A minibinder against an Enterobacterales DUF995 protein

The starting design is a 64-residue minibinder with three helices: MSEEEYQAKLKLAEAYQKTFEEVKKKTGISFFKFNRRAERAARKAKAKTDKEAFEALLKDLEKE

Its target is a DUF995 domain-containing protein from Enterobacterales, possibly a single domain of it: MLSLKFFRFLIISVVLSSTQLMASTEKPVKGRFVITQKGETLNDGSRESITWLFNIDGNGGGALKNSSWHAFFTCDGVYKITQDSGQLEFMWDRNANPKKVCYTPSPQFIMKKENGHWLIKSKLFPWGDGGWEQIEKITEN

Predicted starting complex, target first:
């Protein structure tokens, strides 16, 4: 059983107190972001859809959840996120997903803010050929 | 999971995606319809693993 991981302790907190402020001035992105992809219109006028919910923690990590039922091609799970010049890259974290695989090579998602809009792209099936799409940041009160 | 199990799951996921791409090329089926068909085939076969679910889908596709 490998669930002992874990718990995090700040075992080496005394060393970190004075050097962290030397890093970049770029503010980490955090929050919840949602995009819905719509399928073809059915005969009754309804449309099938997949909603992708990203939870970005602002500390180099995040998680994806969606409404798809086929886990081995959905890449739902935990990611390591790097941020550089306003662009985020989502890297599948194999160790944090011990029972899941993601076939798509990293980075599975790239996000950026441009002209007041959040944009995301992916080569993940069913995102297709990786064009930029608008994703909405959820306002939480 | 072991490295062997991980690689087997990756190969299965790749095979599923390639199967969809082939069927889409031949029939124009949407991703949404293909996934619904795959889920129905797995339920009819009472599949308990991803491999069994994929095998059920392949059998269902051969009925065409």
């Amino acid at each position: 059983m490998l669930s002992l991981k874990f718990f995090r302790f700040l075992i080496i907190s005394v060393v970190l107190s004075s050097t962290q402020l030397m890093a970049s001035t770029e503010k980490p992105v955090k929050g919840r972001f949602v995009i819905t992809q719509k399928g073809e219109t059915l005969n009754d006028g309804s449309r099938e859809s997949i909603t992708w919910l990203f939870n970005i923690d602002g500390n180099g990590g995040g998680a994806l959840k969606n409404s798809s039922w086929h886990a081995f091609f959905t890449c739902d799970g935990v990611y390591k996120i790097t941020q550089d010049s306003g662009q985020l890259e989502f890297m599948w974290d194999r160790n944090a997903n011990p029972k899941k695989v993601c076939y798509t090579p990293s980075p599975q998602f790239i996000m950026k803010k441009e002209n007041g809009h959040w944009l995301i792209k992916s080569k993940l099936f069913p995102w297709g050929d990786g064009g930029w799409e608008q994703i909405e940041k959820i306002t939480e009160n | 999971m072991s490295e062997e199990e991980y690689q087997a799951k990756l190969k299965l996921a790749e095979a599923y995606q390639k199967t969809f791409e082939e069927v889409k090329k031949k029939t124009g089926i949407s991703f949404f319809k293909f996934n619904r068909r795959a889920e129905r085939a797995a339920r009819k076969a009472k599949a308990k693993t991803d491999k069994e679910a994929f095998e059920a889908l392949l059998k269902d596709l051969e009925k065409e």

The binder's first helix runs along target R94, V101 and Y103 and reaches the loop phenylalanines F72, F73 and F125. Its second helix sets F32 against target strands around G39 and I50, while its third brings D50 up to target F72. All structures and binding outcomes here are computer predictions, not measurements.

1. The Y16F, A38V variant and the starting design bind about equally: true or false? False; the variant is predicted to bind better and becomes the running best. Without its hydroxyl, the ring at position 16 in helix 1 keeps target F73 and trades F72 for F125. In helix 2, V38 gives up alanine's faint contact with target H70. A less polar ring plausibly suits the target's phenylalanines, but neither substitution is tested alone.

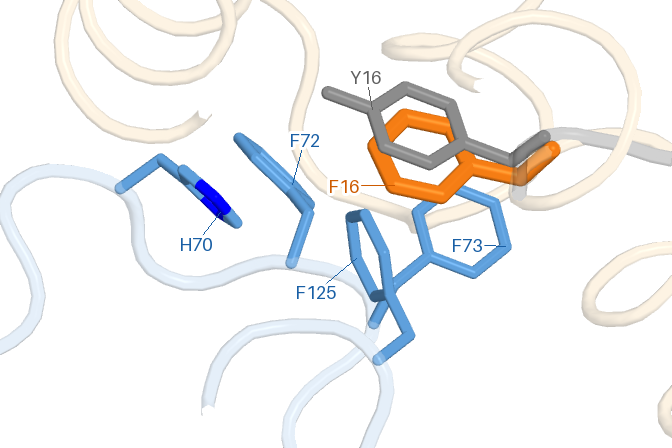
Y16F near target H70, F72, F73 and F125, with the old side chain gray, the new one orange and target residues blue. Dashes in these pictures mark polar contacts in a single prediction; the description keeps to bonds found in a majority of the models.

2. Does the F32V, T49W variant hold the target more tightly? Seemingly not; its predicted grip is far looser. Binder F32 had covered target Q37 to G39 and E48 to I50, while loop residue T49 only grazed target F72. The variant cannot be placed reliably, so its contacts are unknown. Valine may be too small to cover those strands, though the bulky tryptophan could also contribute.

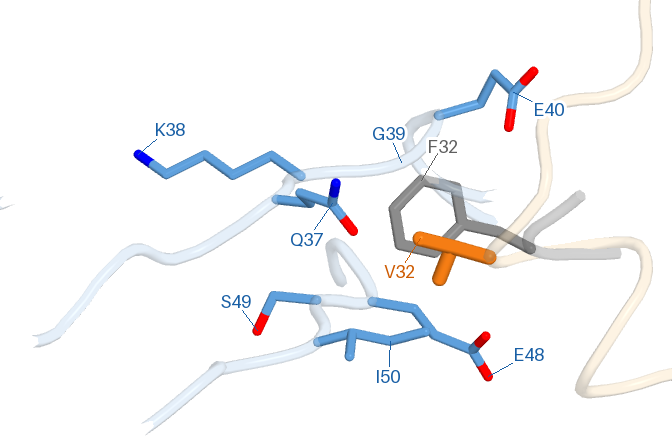
F32V beside target Q37 to E40 and E48 to I50.

3. Good or bad for binding: E14D with A53S? Bad, as modelled. Binder E14 in helix 1 had rested on target Y103, and A53 in helix 3 on target F72; neither replacement keeps a steady contact. Aspartate may be too short to reach, and serine too polar for an aromatic neighbour.

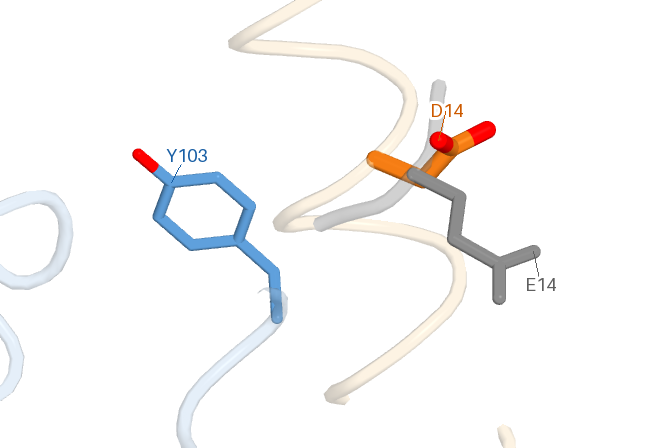
E14D beside target Y103.

4. Is it true that the Y6R, F32S variant and the running best bind about equally? No; the variant is predicted to bind far worse. Binder Y6 in helix 1 had leaned on target R94 and V101, and binder F32 on the strands. No dependable bound arrangement emerges. Removing two interface rings is a likely cause, and the new arginine might also repel target R94.

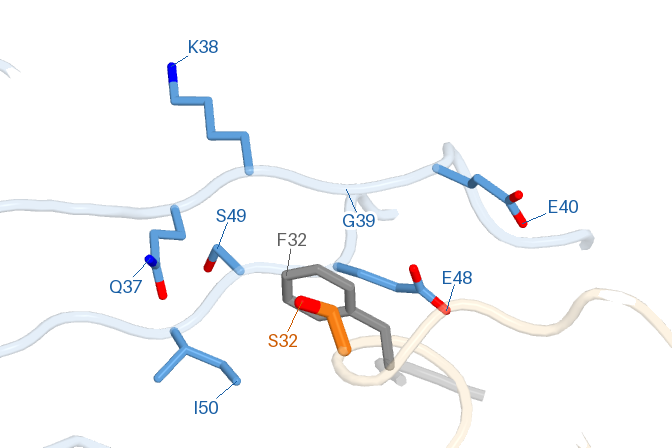
F32S with target K38, G39, E48 and I50 among its neighbours.

5. Does the L10V, F32W variant grip more firmly? Apparently not; its computed hold weakens. Binder W32 meets the same strand residues as phenylalanine did. In helix 1, however, L10 had reached target V101 and Y103, whereas V10 only skims V101, and binder E14 also loses target Y103. The contacts point toward the shorter valine, without clearing the tryptophan.

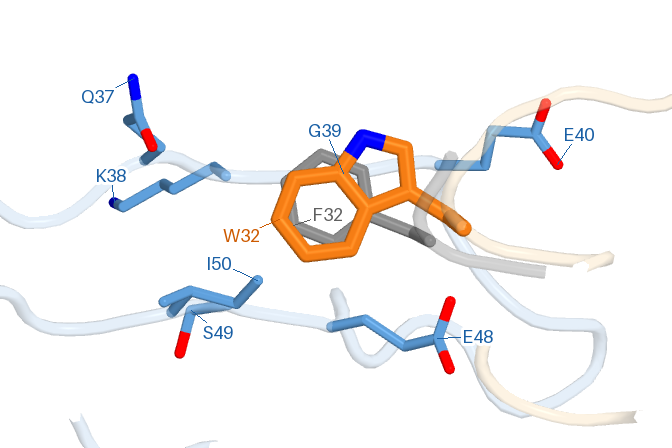
F32W alongside target Q37 to E40 and E48 to I50.

6. Are M1N and K48F good or bad for binding? Very bad, by prediction. Binder M1 had formed a backbone hydrogen bond with target P98 and lain against K99 and K100, while binder loop residue K48 just brushed target F72. The variant's placement is uncertain. Asparagine may match the lysines' hydrocarbon stems less well than methionine, but the effect of K48F cannot be separated.

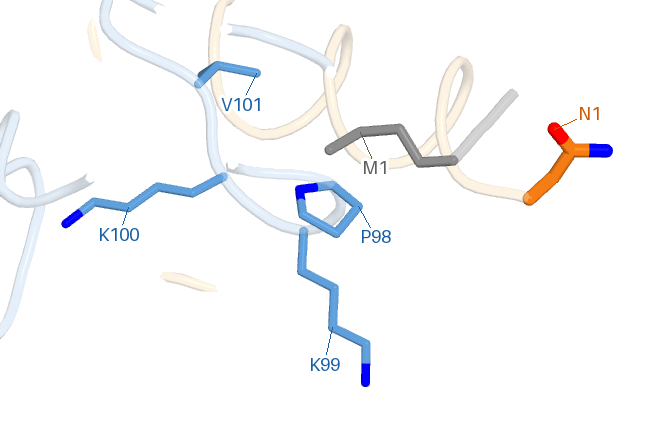
M1N, laid onto the earlier design's pose, near target P98, K99, K100 and V101.

7. True or false: the F32E, E39D variant binds about as well as the running best? False; modelled binding is far worse. Binder E32 only grazes the strands that phenylalanine covered, and it brings a negative charge near target E48. Further along helix 2, D39 sits more closely against target H70, which apparently cannot offset the missing ring.

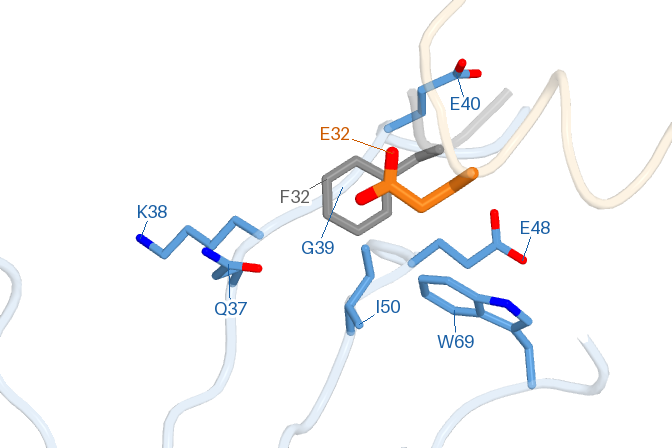
F32E near target K38, G39, E48, I50 and W69.

8. Does the Q17V, E39Y variant hold on more tightly? Seemingly yes; predicted binding improves, and it becomes the running best. In helix 1, V17 keeps glutamine's partners, target Y103 and F125, but offers them a nonpolar surface. Binder Y39 settles against target H70, which glutamate hardly reached. Either change, or both, could account for the gain.

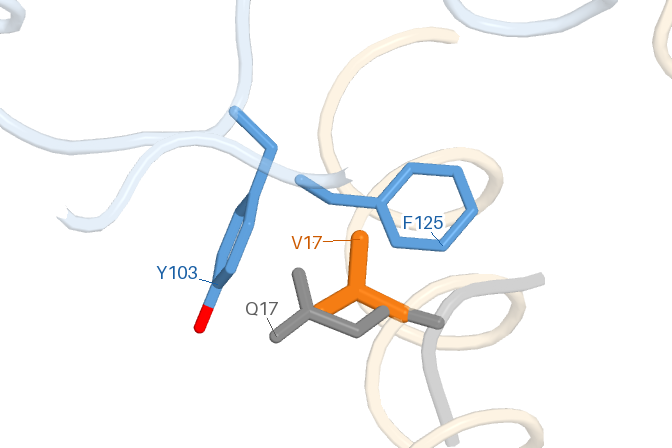
Q17V beside target Y103 and F125.

9. Good or bad for binding: Y6R with N35E? Bad, by a large predicted margin. Binder R6 still meets target R94 and V101, but now puts two positive charges close together. In helix 2, position 35 leaves target W69 for H70 and a hydrogen bond to S68, while binder Y39 loses target H70. Both charge repulsion and this reshuffling may be costly.

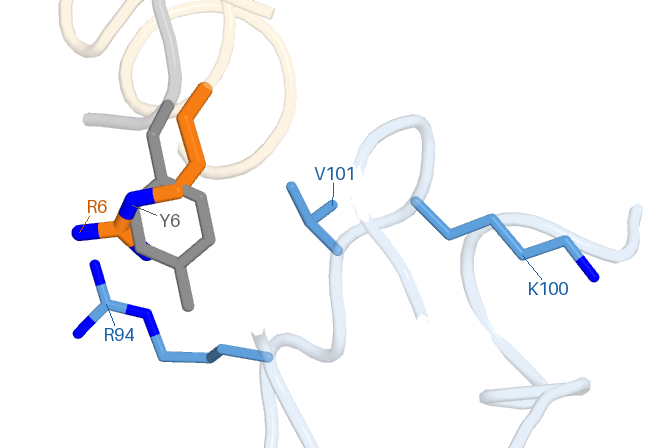
Y6R near target R94, K100 and V101.

10. The V17F, E21Q variant and the running best bind about equally: true or false? False; the variant is predicted to bind better and takes over as the running best. Binder F17 keeps target Y103 and F125 and adds F73, while Q21, a helical turn away, gains a light touch on target F125. Although binder F16 loses target F125, the new ring plausibly fills this aromatic patch better. The share due to E21Q is unknown.

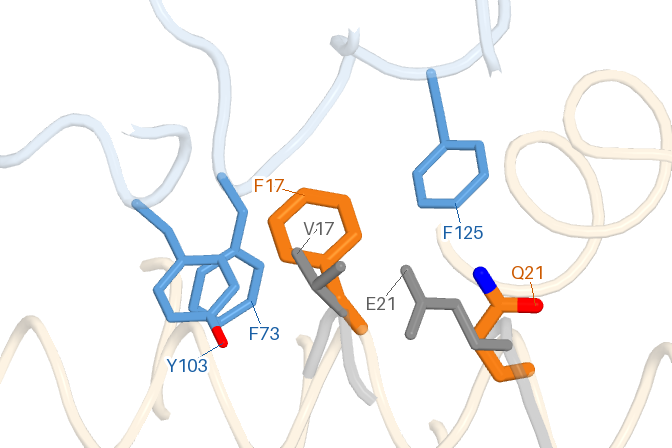
V17F and E21Q with target F73, Y103 and F125.

11. Does the Q21F, D50W variant take a firmer hold? Seemingly not; its modelled grip is far weaker. Binder Q21 had only skimmed target F125, but D50 in helix 3 had nestled against target F72 and F73 and hydrogen-bonded to the latter's backbone. The variant has no trustworthy placement. Tryptophan cannot accept a hydrogen bond as aspartate does, which makes D50W the likelier cause.

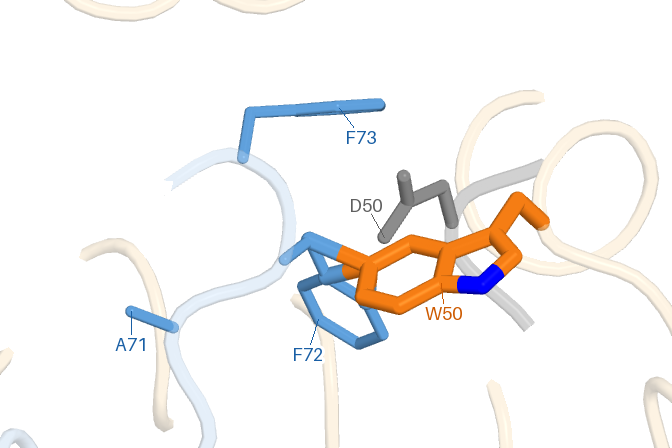
D50W beside target A71, F72 and F73.

12. Are F16Y and F17Q, which restore two starting residues, good or bad for binding? Very bad, according to the prediction. Binder Y16 still meets target F73, but binder Q17 keeps only target Y103, losing F73 and F125. This supports the value of a ring at position 17, though the returning hydroxyl at 16 may matter too.

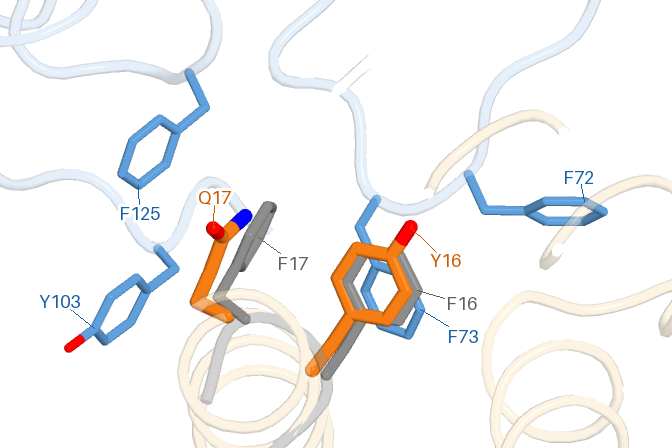
F17Q and F16Y with target F72, F73, Y103 and F125.

13. Is it true that the E3K, F20V variant roughly matches the running best? No; it is expected to bind worse. Early in helix 1, E3 had formed a salt bridge with target R94, whereas K3 finds no lasting partner. Binder V20 still meets target F125, with a smaller side chain. Both the charge reversal and the reduced surface could contribute.

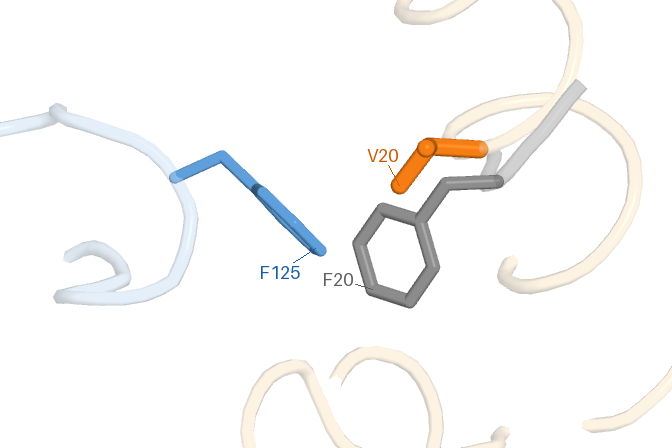
F20V beside target F125.

14. Does the E3T, A53I variant cling more tightly? Apparently not; its predicted grip loosens greatly. Binder T3 stays faintly in touch with target R94 but cannot form the salt bridge. Binder I53 keeps target F72, yet binder A42 and D50 both lose that ring, suggesting that isoleucine crowds a space where alanine fits.

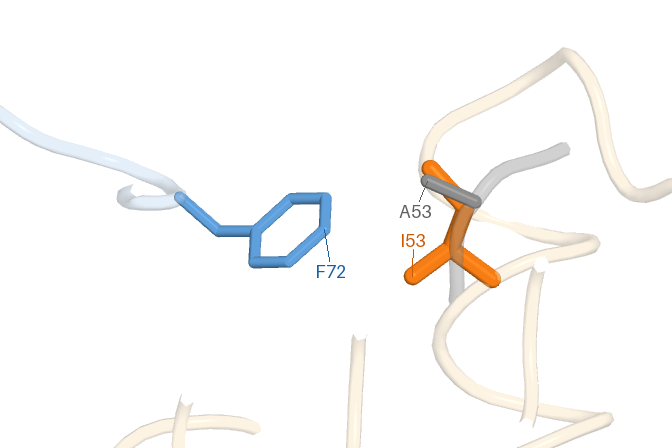
A53I beside target F72.

15. Good or bad for binding: F20L with D50S? Bad; computed binding is far worse. Binder L20 retains target F125. Binder S50 remains against target F73 but loses both F72 and the backbone hydrogen bond. Serine may be too short to replace aspartate, although losing the ring at position 20 could add to the cost.

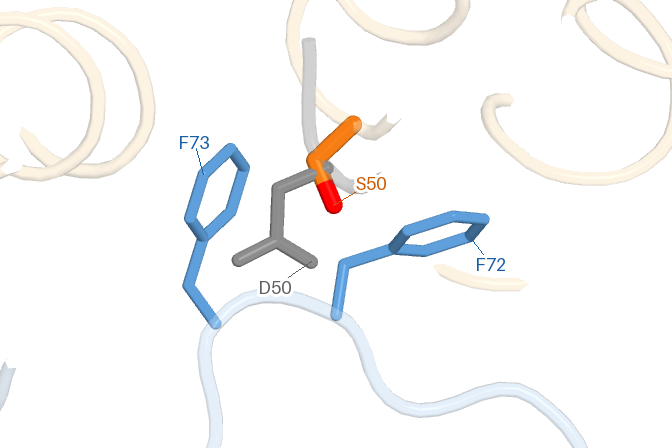
D50S near target F72 and F73.

16. True or false: the F16V, D50M variant and the running best bind about equally? False; the variant is predicted to bind far worse. Binder V16 keeps target F73 and adds F72, but nearby binder L10 and L12 lose contacts. Binder M50 holds only target F72, without the hydrogen bond to F73. That bond again looks important, though its loss is not isolated.

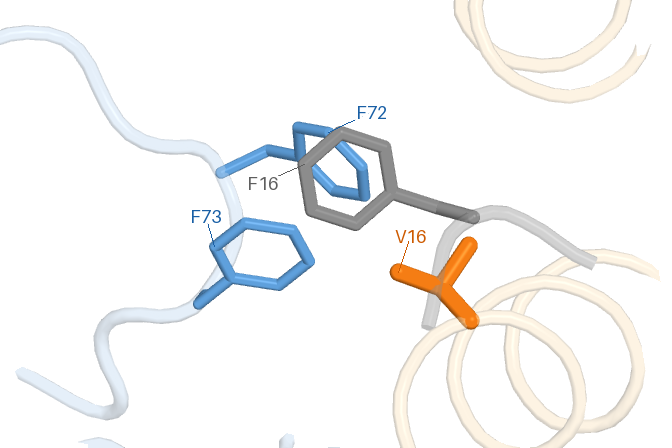
F16V near target F72 and F73.

The best overall is design 10, which carries Y16F, Q17F, E21Q, A38V and E39Y relative to the start. It is predicted to bind far better than the starting design, with a confidently modelled interface. Its sequence is: MSEEEYQAKLKLAEAFFKTFQEVKKKTGISFFKFNRRVYRAARKAKAKTDKEAFEALLKDLEKE

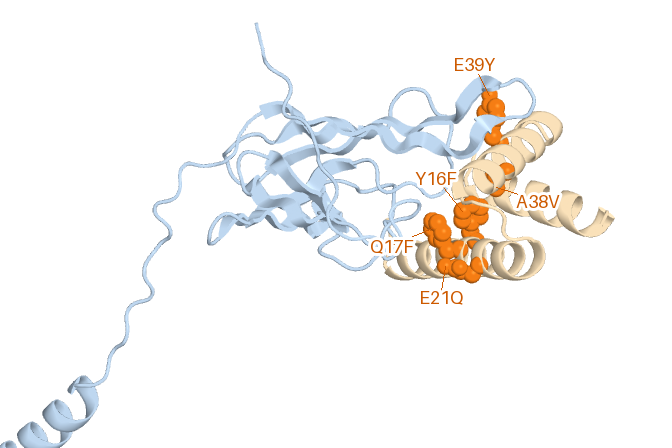
The whole final complex, with the target pale blue, the binder pale orange and side chains that differ from the start as orange spheres.

What does this target want from a binder? The predictions favor nonpolar rings against target F73, Y103 and F125, supplied by binder F16, F17 and F20. They also favor binder F32 across the strands, Y39 against target H70, a small A53 beside target F72, and D50 hydrogen-bonded to the backbone of target F73. Toward the binder's N terminus, they favor keeping M1 along the target's lysines, an acidic E3 and aromatic Y6 at target R94, and the reach of binder L10 and E14.

Because the substitutions come in pairs, each preference is an inference. With that caution, the predictions argue against positive charges facing target R94, small or polar residues at binder position 32, a return to glutamine at 17, shorter side chains at 10, 14 or 20, bulk or polarity at 53, and replacements at 50 that give up the backbone hydrogen bond.